Single swaps in a minibinder against the toxin RelE

The starting design was an 85-residue helical minibinder, modelled with its first and second helices resting against the addiction module toxin RelE from Actinomycetota. Nothing was measured: every structure and outcome here is a computed prediction.

Target sequence: MTAARVRLLPEAADDVRALDGSARRIVLKGLKKLEESPELRGAPLGSKANAQSDLTGFRKLVVGDRAYRIVYQVLPDGTVVIVWVVGARADDEVYRLARERIASYDDPMRRALLRAILDASG

Starting design: MTEKELKEKLKNMAGDAFFSKIEELAREGSATKDEKRAKEYARLFEETLGVFVSFEENVEKMSYEELKKLYEKVLRVMEEAEAAQ

Predicted starting complex, target first:
Amino acid sequence: MTAARVRLLPEAADDVRALDGSARRIVLKGLKKLEESPELRGAPLGSKANAQSDLTGFRKLVVGDRAYRIVYQVLPDGTVVIVWVVGARADDEVYRLARERIASYDDPMRRALLRAILDASG
Amino acid sequence: MTEKELKEKLKNMAGDAFFSKIEELAREGSATKDEKRAKEYARLFEETLGVFVSFEENVEKMSYEELKKLYEKVLRVMEEAEAAQ
Repeated sequence: MTAARVRLLPEAADDVRALDGSARRIVLKGLKKLEESPELRGAPLGSKANAQSDLTGFRKLVVGDRAYRIVYQVLPDGTVVIVWVVGARADDEVYRLARERIASYDDPMRRALLRAILDASG
Repeated sequence: MTEKELKEKLKNMAGDAFFSKIEELAREGSATKDEKRAKEYARLFEETLGVFVSFEENVEKMSYEELKKLYEKVLRVMEEAEAAQ
């Protein structure tokens, strides 16, 4: 059993804030589940068949009877989960948003901030 | 109010309160340049999430009388907090 710490990007926290109360509870419980064996939960993204190769290394957990998606990344040692997107609909809107956020973190300053957050979790 | 309605109301109130705390901890952790504070915020984030899930589980096990007492207590605490602002 692999224990992991779950961290939300600020943008992902905003996503959760935008949900109604029942949806938020469902998502919070999903986040709790990701603390245990996150690499075994959800489904991997980055399938060639769906033209998702730019999302390789990310995973998607579906919660709330298929109503909500949590797009997340498990860091290589399996002890940290970064939540990138939370959405009420799966499909291309969630993937598009993930791509936008990944691109925004290509900025060296934002990457350094993410790294500092991860180091503080350790 | 029925037992089911009390459970849902308490869980929704908790979800709102715990998420407000979780969002605050994430924001403060990203904003601080003090490594010790950032680590403490990250720890509190994880702890807060665990407390929320435990609270939901406990509410599901409570009797109607326990739920009523808890609900009245939560309402008083929220009213006192608003008045202090």

The binder's F19, L49 and F52 gathered around target L28, while its F45 lay against a target strand. Around this hydrophobic centre, polar and acidic binder side chains faced a largely basic surface that included target R5, R17, R24, R25 and K29. Each step made one swap in the incumbent, the best design up to that point.

Step 1 was A42E, in helix 2, where the alanine grazed target R7 and S121. The resulting design was predicted to be about as tight a binder as the incumbent. The glutamate formed a salt bridge with target R5, but binder E46 lost its own bridge to that arginine. One ion pair seemed simply to have replaced another, and the swap was not kept.

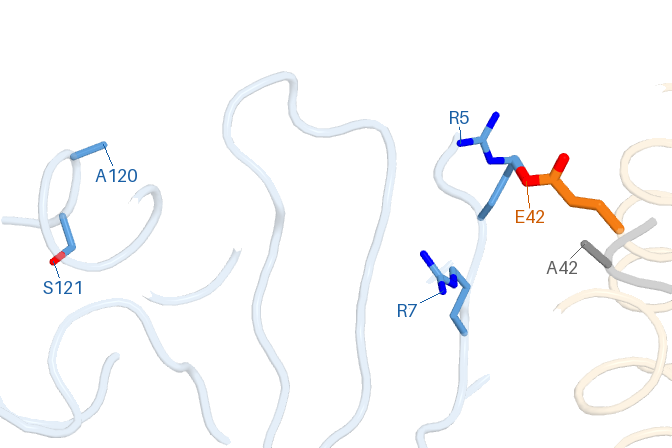
A42E with target R5, R7, A120 and S121, showing the old side chain in gray, the new one in orange and the target residues in blue. Only one of the repeated predictions is pictured each time, with dashes for its possible hydrogen bonds; the text counts only contacts that most of the models share.

Step 2 was E23R, in helix 1. The glutamate had paired with target R17 while lying near the like charge of target D14. Predicted binding worsened. The variant could not be placed reliably, but the charge reversal probably turned attraction to R17 into repulsion, outweighing anything D14 could offer. E23 stayed.

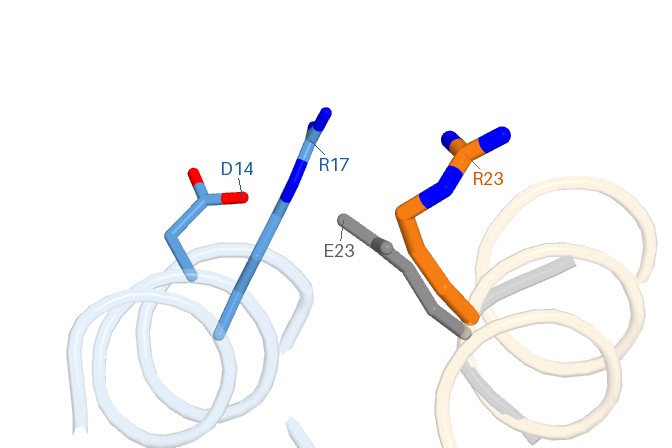
E23R overlaid on the earlier design's pose, with target D14 and R17.

Step 3, K11I, replaced a helix 1 lysine that lay against target R25 despite their shared positive charge. It yielded a binder expected to grip the target less firmly than the incumbent, and was dropped. No dependable bound structure emerged. Removing a like charge was evidently not enough, perhaps because a branched hydrocarbon suits these polar surroundings poorly.

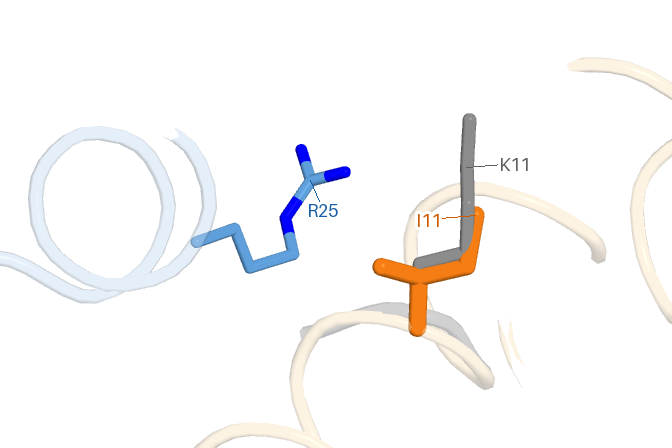
K11I overlaid on the earlier design's pose, beside target R25.

Step 4, L49V, shortened a helix 2 leucine nestled against target L28, L31 and K32. Computed binding deteriorated, and the binder's position became uncertain. Valine probably could not reach as far into this patch, and it is also less at home in a helix. The leucine was retained.

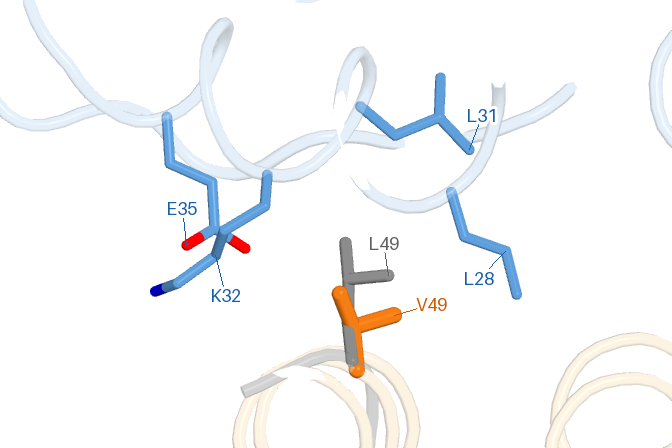
L49V set on the earlier design's pose, among target L28, L31, K32 and E35.

Step 5 was E46S, at a helix 2 glutamate that leaned on target R5 and formed a salt bridge with it. With this swap, predicted binding went up. The serine made a hydrogen bond to target E35, and binder A38 settled against target A120. A small neutral hydroxyl may suit a spot within reach of the acidic E35 better than another carboxylate, even at the cost of a salt bridge. The E46S design became the incumbent.

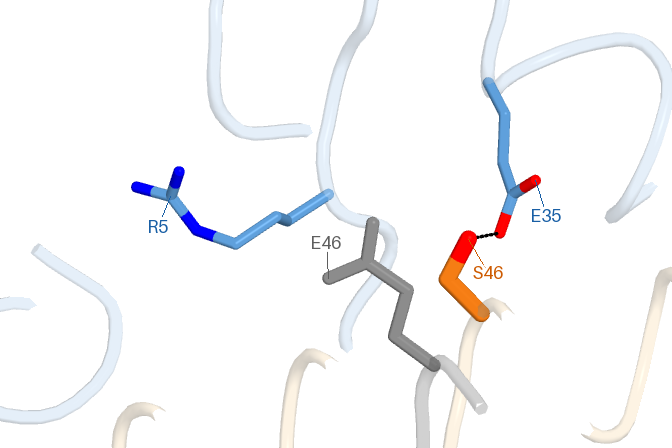
E46S with target R5 and E35.

Step 6 was F19I, in helix 1, where the ring lay across target V16, R17, R24 and L28. The binder bearing it was predicted to stick far worse than the incumbent, and no trustworthy arrangement of the complex was found. Isoleucine is hydrophobic too, but probably lacks the breadth to cover both the nonpolar residues and the arginine stems. F19 stayed.

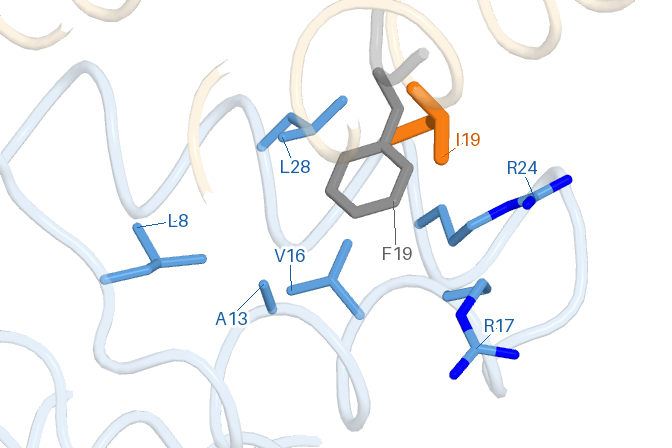
F19I among target L8, A13, V16, R17, R24 and L28.

Step 7, F52M, changed a helix 2 phenylalanine that rested on target R25 and L28. The result was a looser binder in the model, and was set aside. Methionine still reached L28 but touched target K29 in place of R25. Elsewhere, binder N12 met target S22, binder E56 leaned on R25, and binder R27 came near the like charge of target R17. A flexible chain seemed a poor substitute for a flat ring against R25.

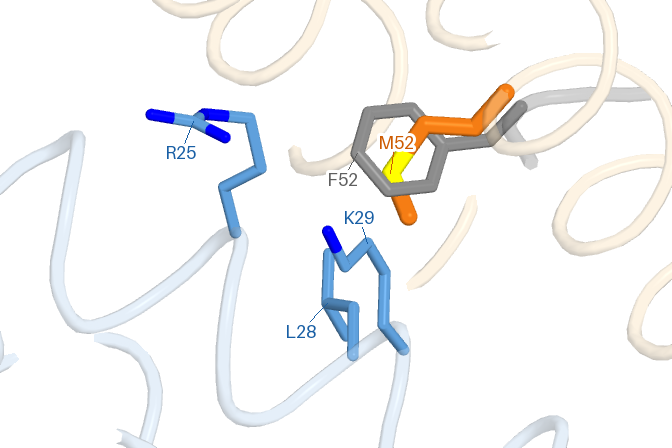
F52M with target R25, L28 and K29.

Step 8 was K11Q, again at the lysine lying along target R25. Predicted binding held about level. Glutamine stayed against R25 and added a hydrogen bond to it, but binder E8 lost its salt bridge to the same arginine. The gain and loss may have cancelled. A long polar side chain appeared acceptable with or without a positive charge, and the incumbent kept its lysine.

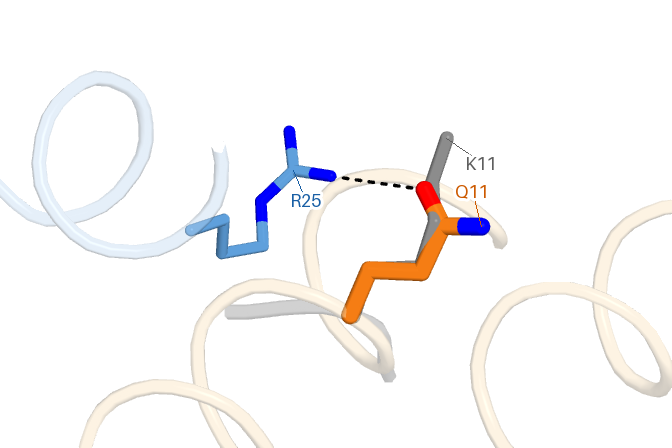
K11Q beside target R25.

Step 9, N12Q, lengthened a helix 1 asparagine that was hydrogen-bonded to target R25. It gave a binder computed to grip less firmly than the incumbent. The glutamine only brushed R25. Binder S30 shifted from target I117 to P10, binder K39 met target A120, and binder R27 approached the similarly charged target R17. Since the amide group was unchanged, the extra methylene probably carried it out of hydrogen-bonding position. N12 stayed.

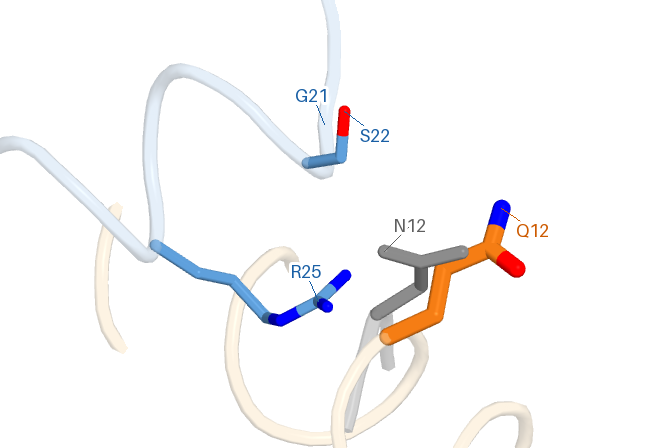
N12Q with target G21, S22 and R25.

Step 10 was G29E, at a helix 1 glycine that scarcely reached target R7. Modelled binding improved. The glutamate lay against R7 and formed salt bridges with both it and target R5. Binder A42 also met R5, while binder S30 and A38 lost touch with target I117 and A120, respectively. The likely gain came from placing an acid by the strand's arginines, including the one that binder E46 had once engaged. G29E joined E46S in the incumbent.

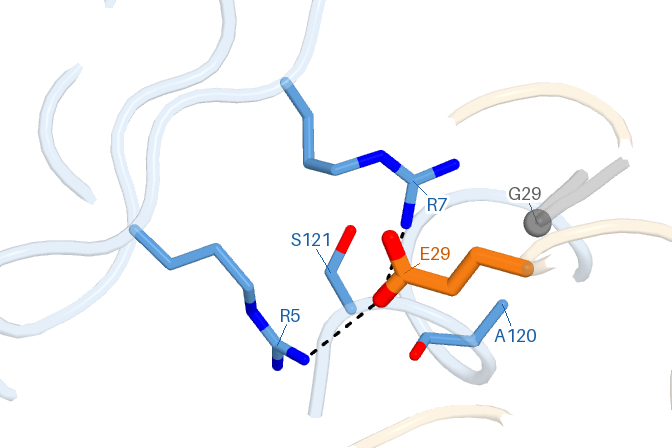
G29E with target R5, R7, A120 and S121.

Step 11 was E8H, in helix 1, where the glutamate formed a salt bridge with target R25. When this swap was made, expected binding went down. Histidine made only glancing contact with target S22 and R25. Being mostly uncharged, it presumably could not replace the carboxylate's pull on the arginine, and E8 was retained.

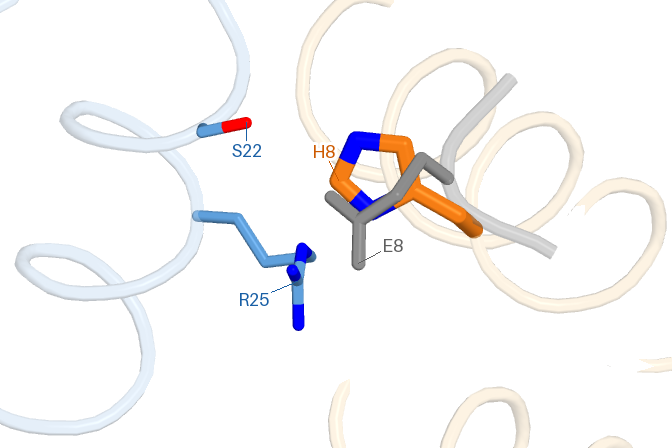
E8H with target S22 and R25.

Step 12, G15L, gave a side chain to a helix 1 glycine in faint contact with target R25 and L28. The binder carrying it was predicted to stick far worse than the incumbent, and had no well-defined place on the target. The glycine's sparse contacts probably concealed a tight fit, with the target helix passing too close to admit a leucine. G15 stayed.

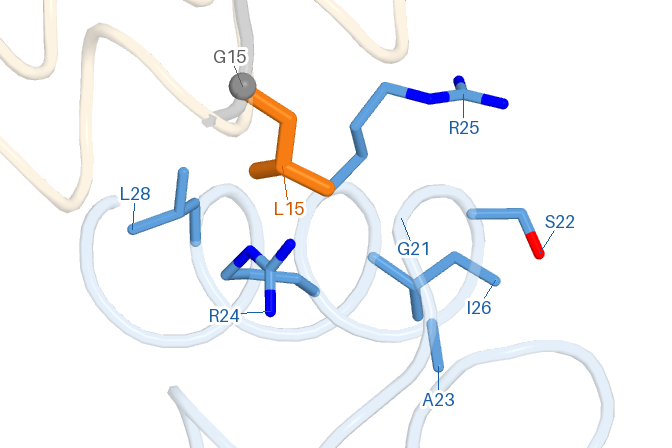
G15L overlaid on the earlier design's pose, with target G21 through I26 and L28.

Step 13 applied N12Q to the E46S/G29E incumbent, in which the asparagine touched target G21 as well as hydrogen-bonding to target R25. This made a far looser binder in the prediction, and it was discarded. There was no reliable structure to inspect, but the result agreed with step 9 in suggesting that the site needs the shorter amide.

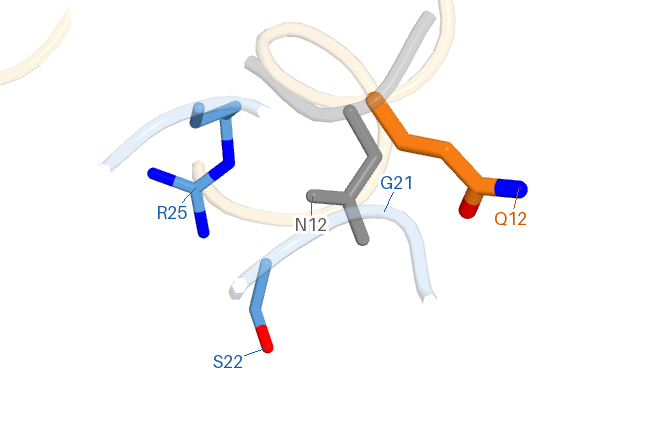
N12Q set on the earlier design's pose, with target G21, S22 and R25.

Step 14 applied K11I to the same incumbent, whose lysine still lay against target R25. Predicted binding worsened greatly. Isoleucine kept contact with R25, but that arginine lost both its hydrogen bond from binder N12 and its salt bridge with binder E56. Binder L49 also slipped from target L28 and met target E35. Given that glutamine had been tolerated, the likely trouble was a stiff, nonpolar side chain disturbing the network around R25. K11 stayed.

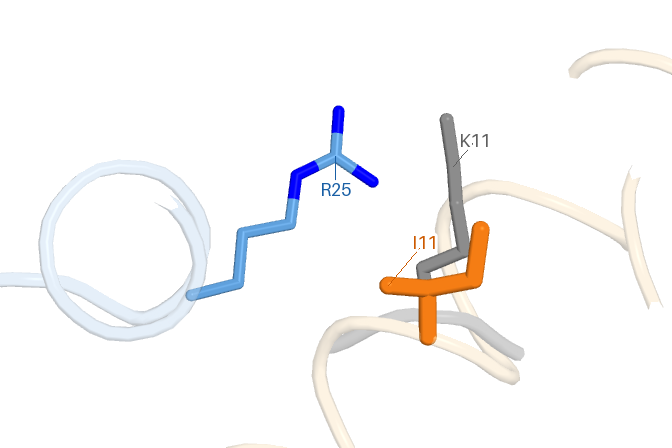
K11I beside target R25.

Step 15 was F52L, at the ring resting on target R25 and L28. It yielded a binder modelled to hold the target less firmly than the incumbent, and was not kept. Leucine retained only L28, and binder F19 lost contact with target A13. As with methionine, an aliphatic side chain seemed to serve L28 while leaving R25 uncovered.

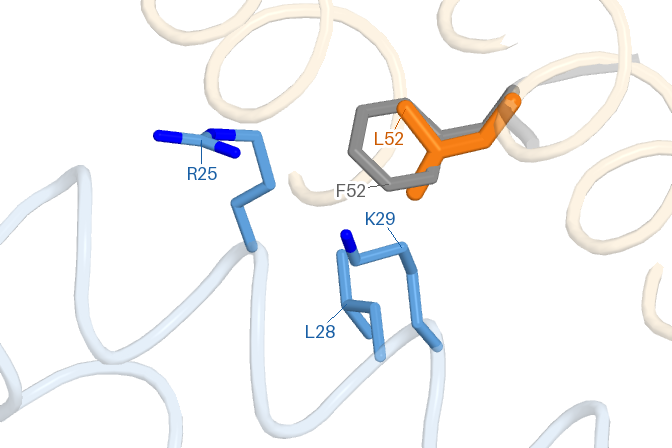
F52L with target R25, L28 and K29.

Step 16, F52E, put an acid in place of that same ring against target R25 and L28. Computed binding deteriorated sharply, leaving the bound geometry unresolved. Although target R25 and K29 were nearby, the swap probably both removed the ring's packing and pressed a charge against L28. That would explain why it cost more than either hydrophobic replacement. F52 remained.

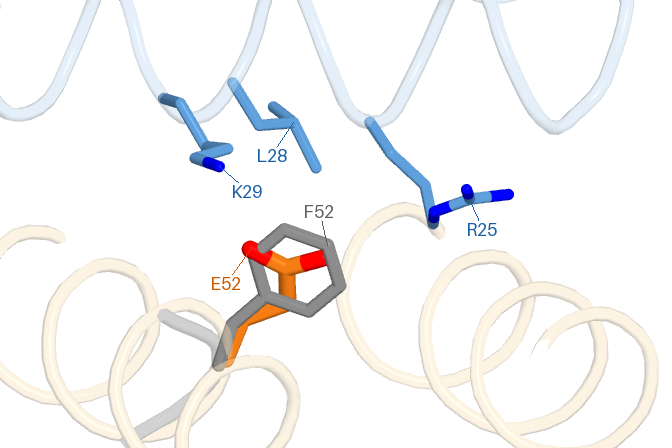
F52E with target R25, L28 and K29.

Step 17 was E56L, at a helix 2 glutamate that formed salt bridges with target R25 and K29 and lay along the latter. With leucine there, predicted binding fell steeply, and the binder could not be positioned with confidence. Loss of charge pairing was the likely cause, since leucine offers nothing to either basic group. E56 was retained.

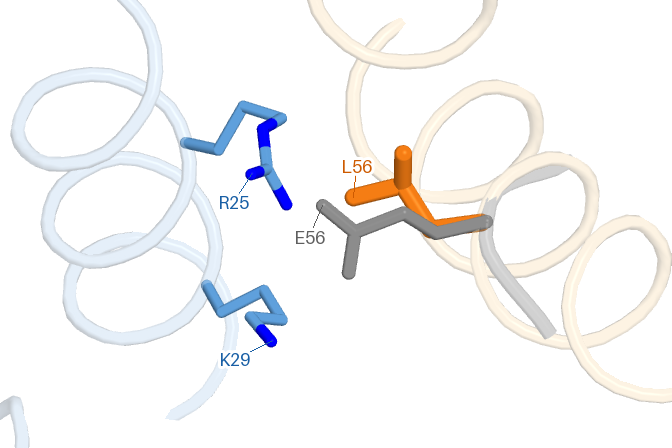
E56L overlaid on the earlier design's pose, with target R25 and K29.

Step 18, E29F, replaced the binder glutamate introduced in step 10, which paired with target R5 and R7. The binder bearing it was expected to stick far worse than the incumbent, and gave no convincing complex. This suggested that the advantage of glutamate over glycine lay in its charge more than in filling space. E29 stayed.

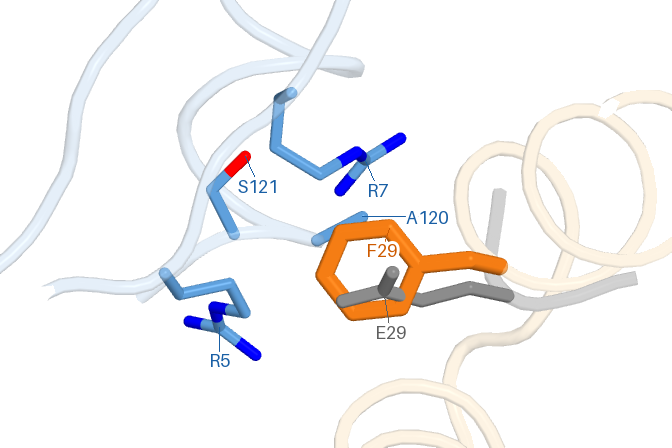
E29F set on the earlier design's pose, with target R5, R7, A120 and S121.

Step 19 was F18A, at a helix 1 phenylalanine with no consistent target contact. The resulting design was predicted to be a tighter binder than the incumbent, and replaced it. Alanine just grazed target L28. Binder E29 kept its salt bridges but no longer lay against target R7, while binder A42 and L49 drew away from target R5 and L28, respectively. These contacts did not explain the gain. Possibly, removing a bulky neighbour of binder F19 let the helices settle more comfortably.

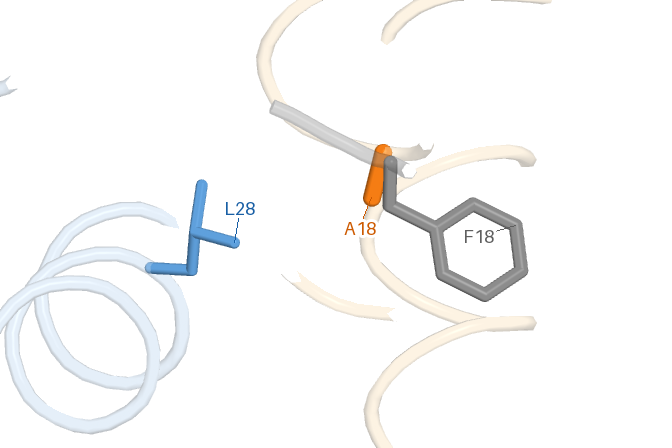
F18A beside target L28.

The best design of the series was E46S/G29E/F18A. It was predicted to bind far better than the starting design, and its interface was modelled with confidence.

Final design: MTEKELKEKLKNMAGDAAFSKIEELAREESATKDEKRAKEYARLFSETLGVFVSFEENVEKMSYEELKKLYEKVLRVMEEAEAAQ

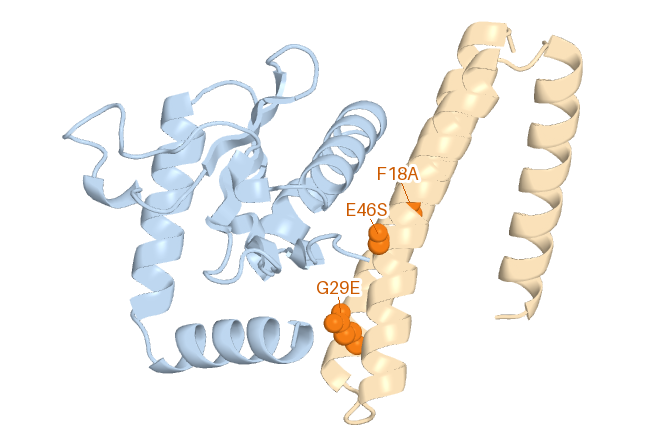
The whole final complex, with the target in pale blue, the binder in pale orange and the side chains that differ from the start as orange spheres.

Taken together, the predictions favored a hydrophobic centre on and around target L28, built from aromatic rings at binder positions 19 and 52 and a leucine at 49. Smaller or more flexible hydrophobic replacements fell short. Beside that centre they favored small residues, glycine at 15 and alanine at 18, though the reason for the latter remained unclear.

At the rim, they favored polar partners matched to the target's charges. Target R25 was best served by acids at binder positions 8 and 56, asparagine at 12, and a long polar residue, lysine or glutamine, at 11. Glutamate at binder position 29 suited target R5 and R7, and serine at 46 suited target E35, whereas an added acid that merely took over an existing salt bridge brought no benefit. The changes to avoid in the binder, by these predictions, were bulk at 15, a longer amide at 12, a positive charge at 23, an acid at 52, and hydrophobic side chains at 11, 29 or 56.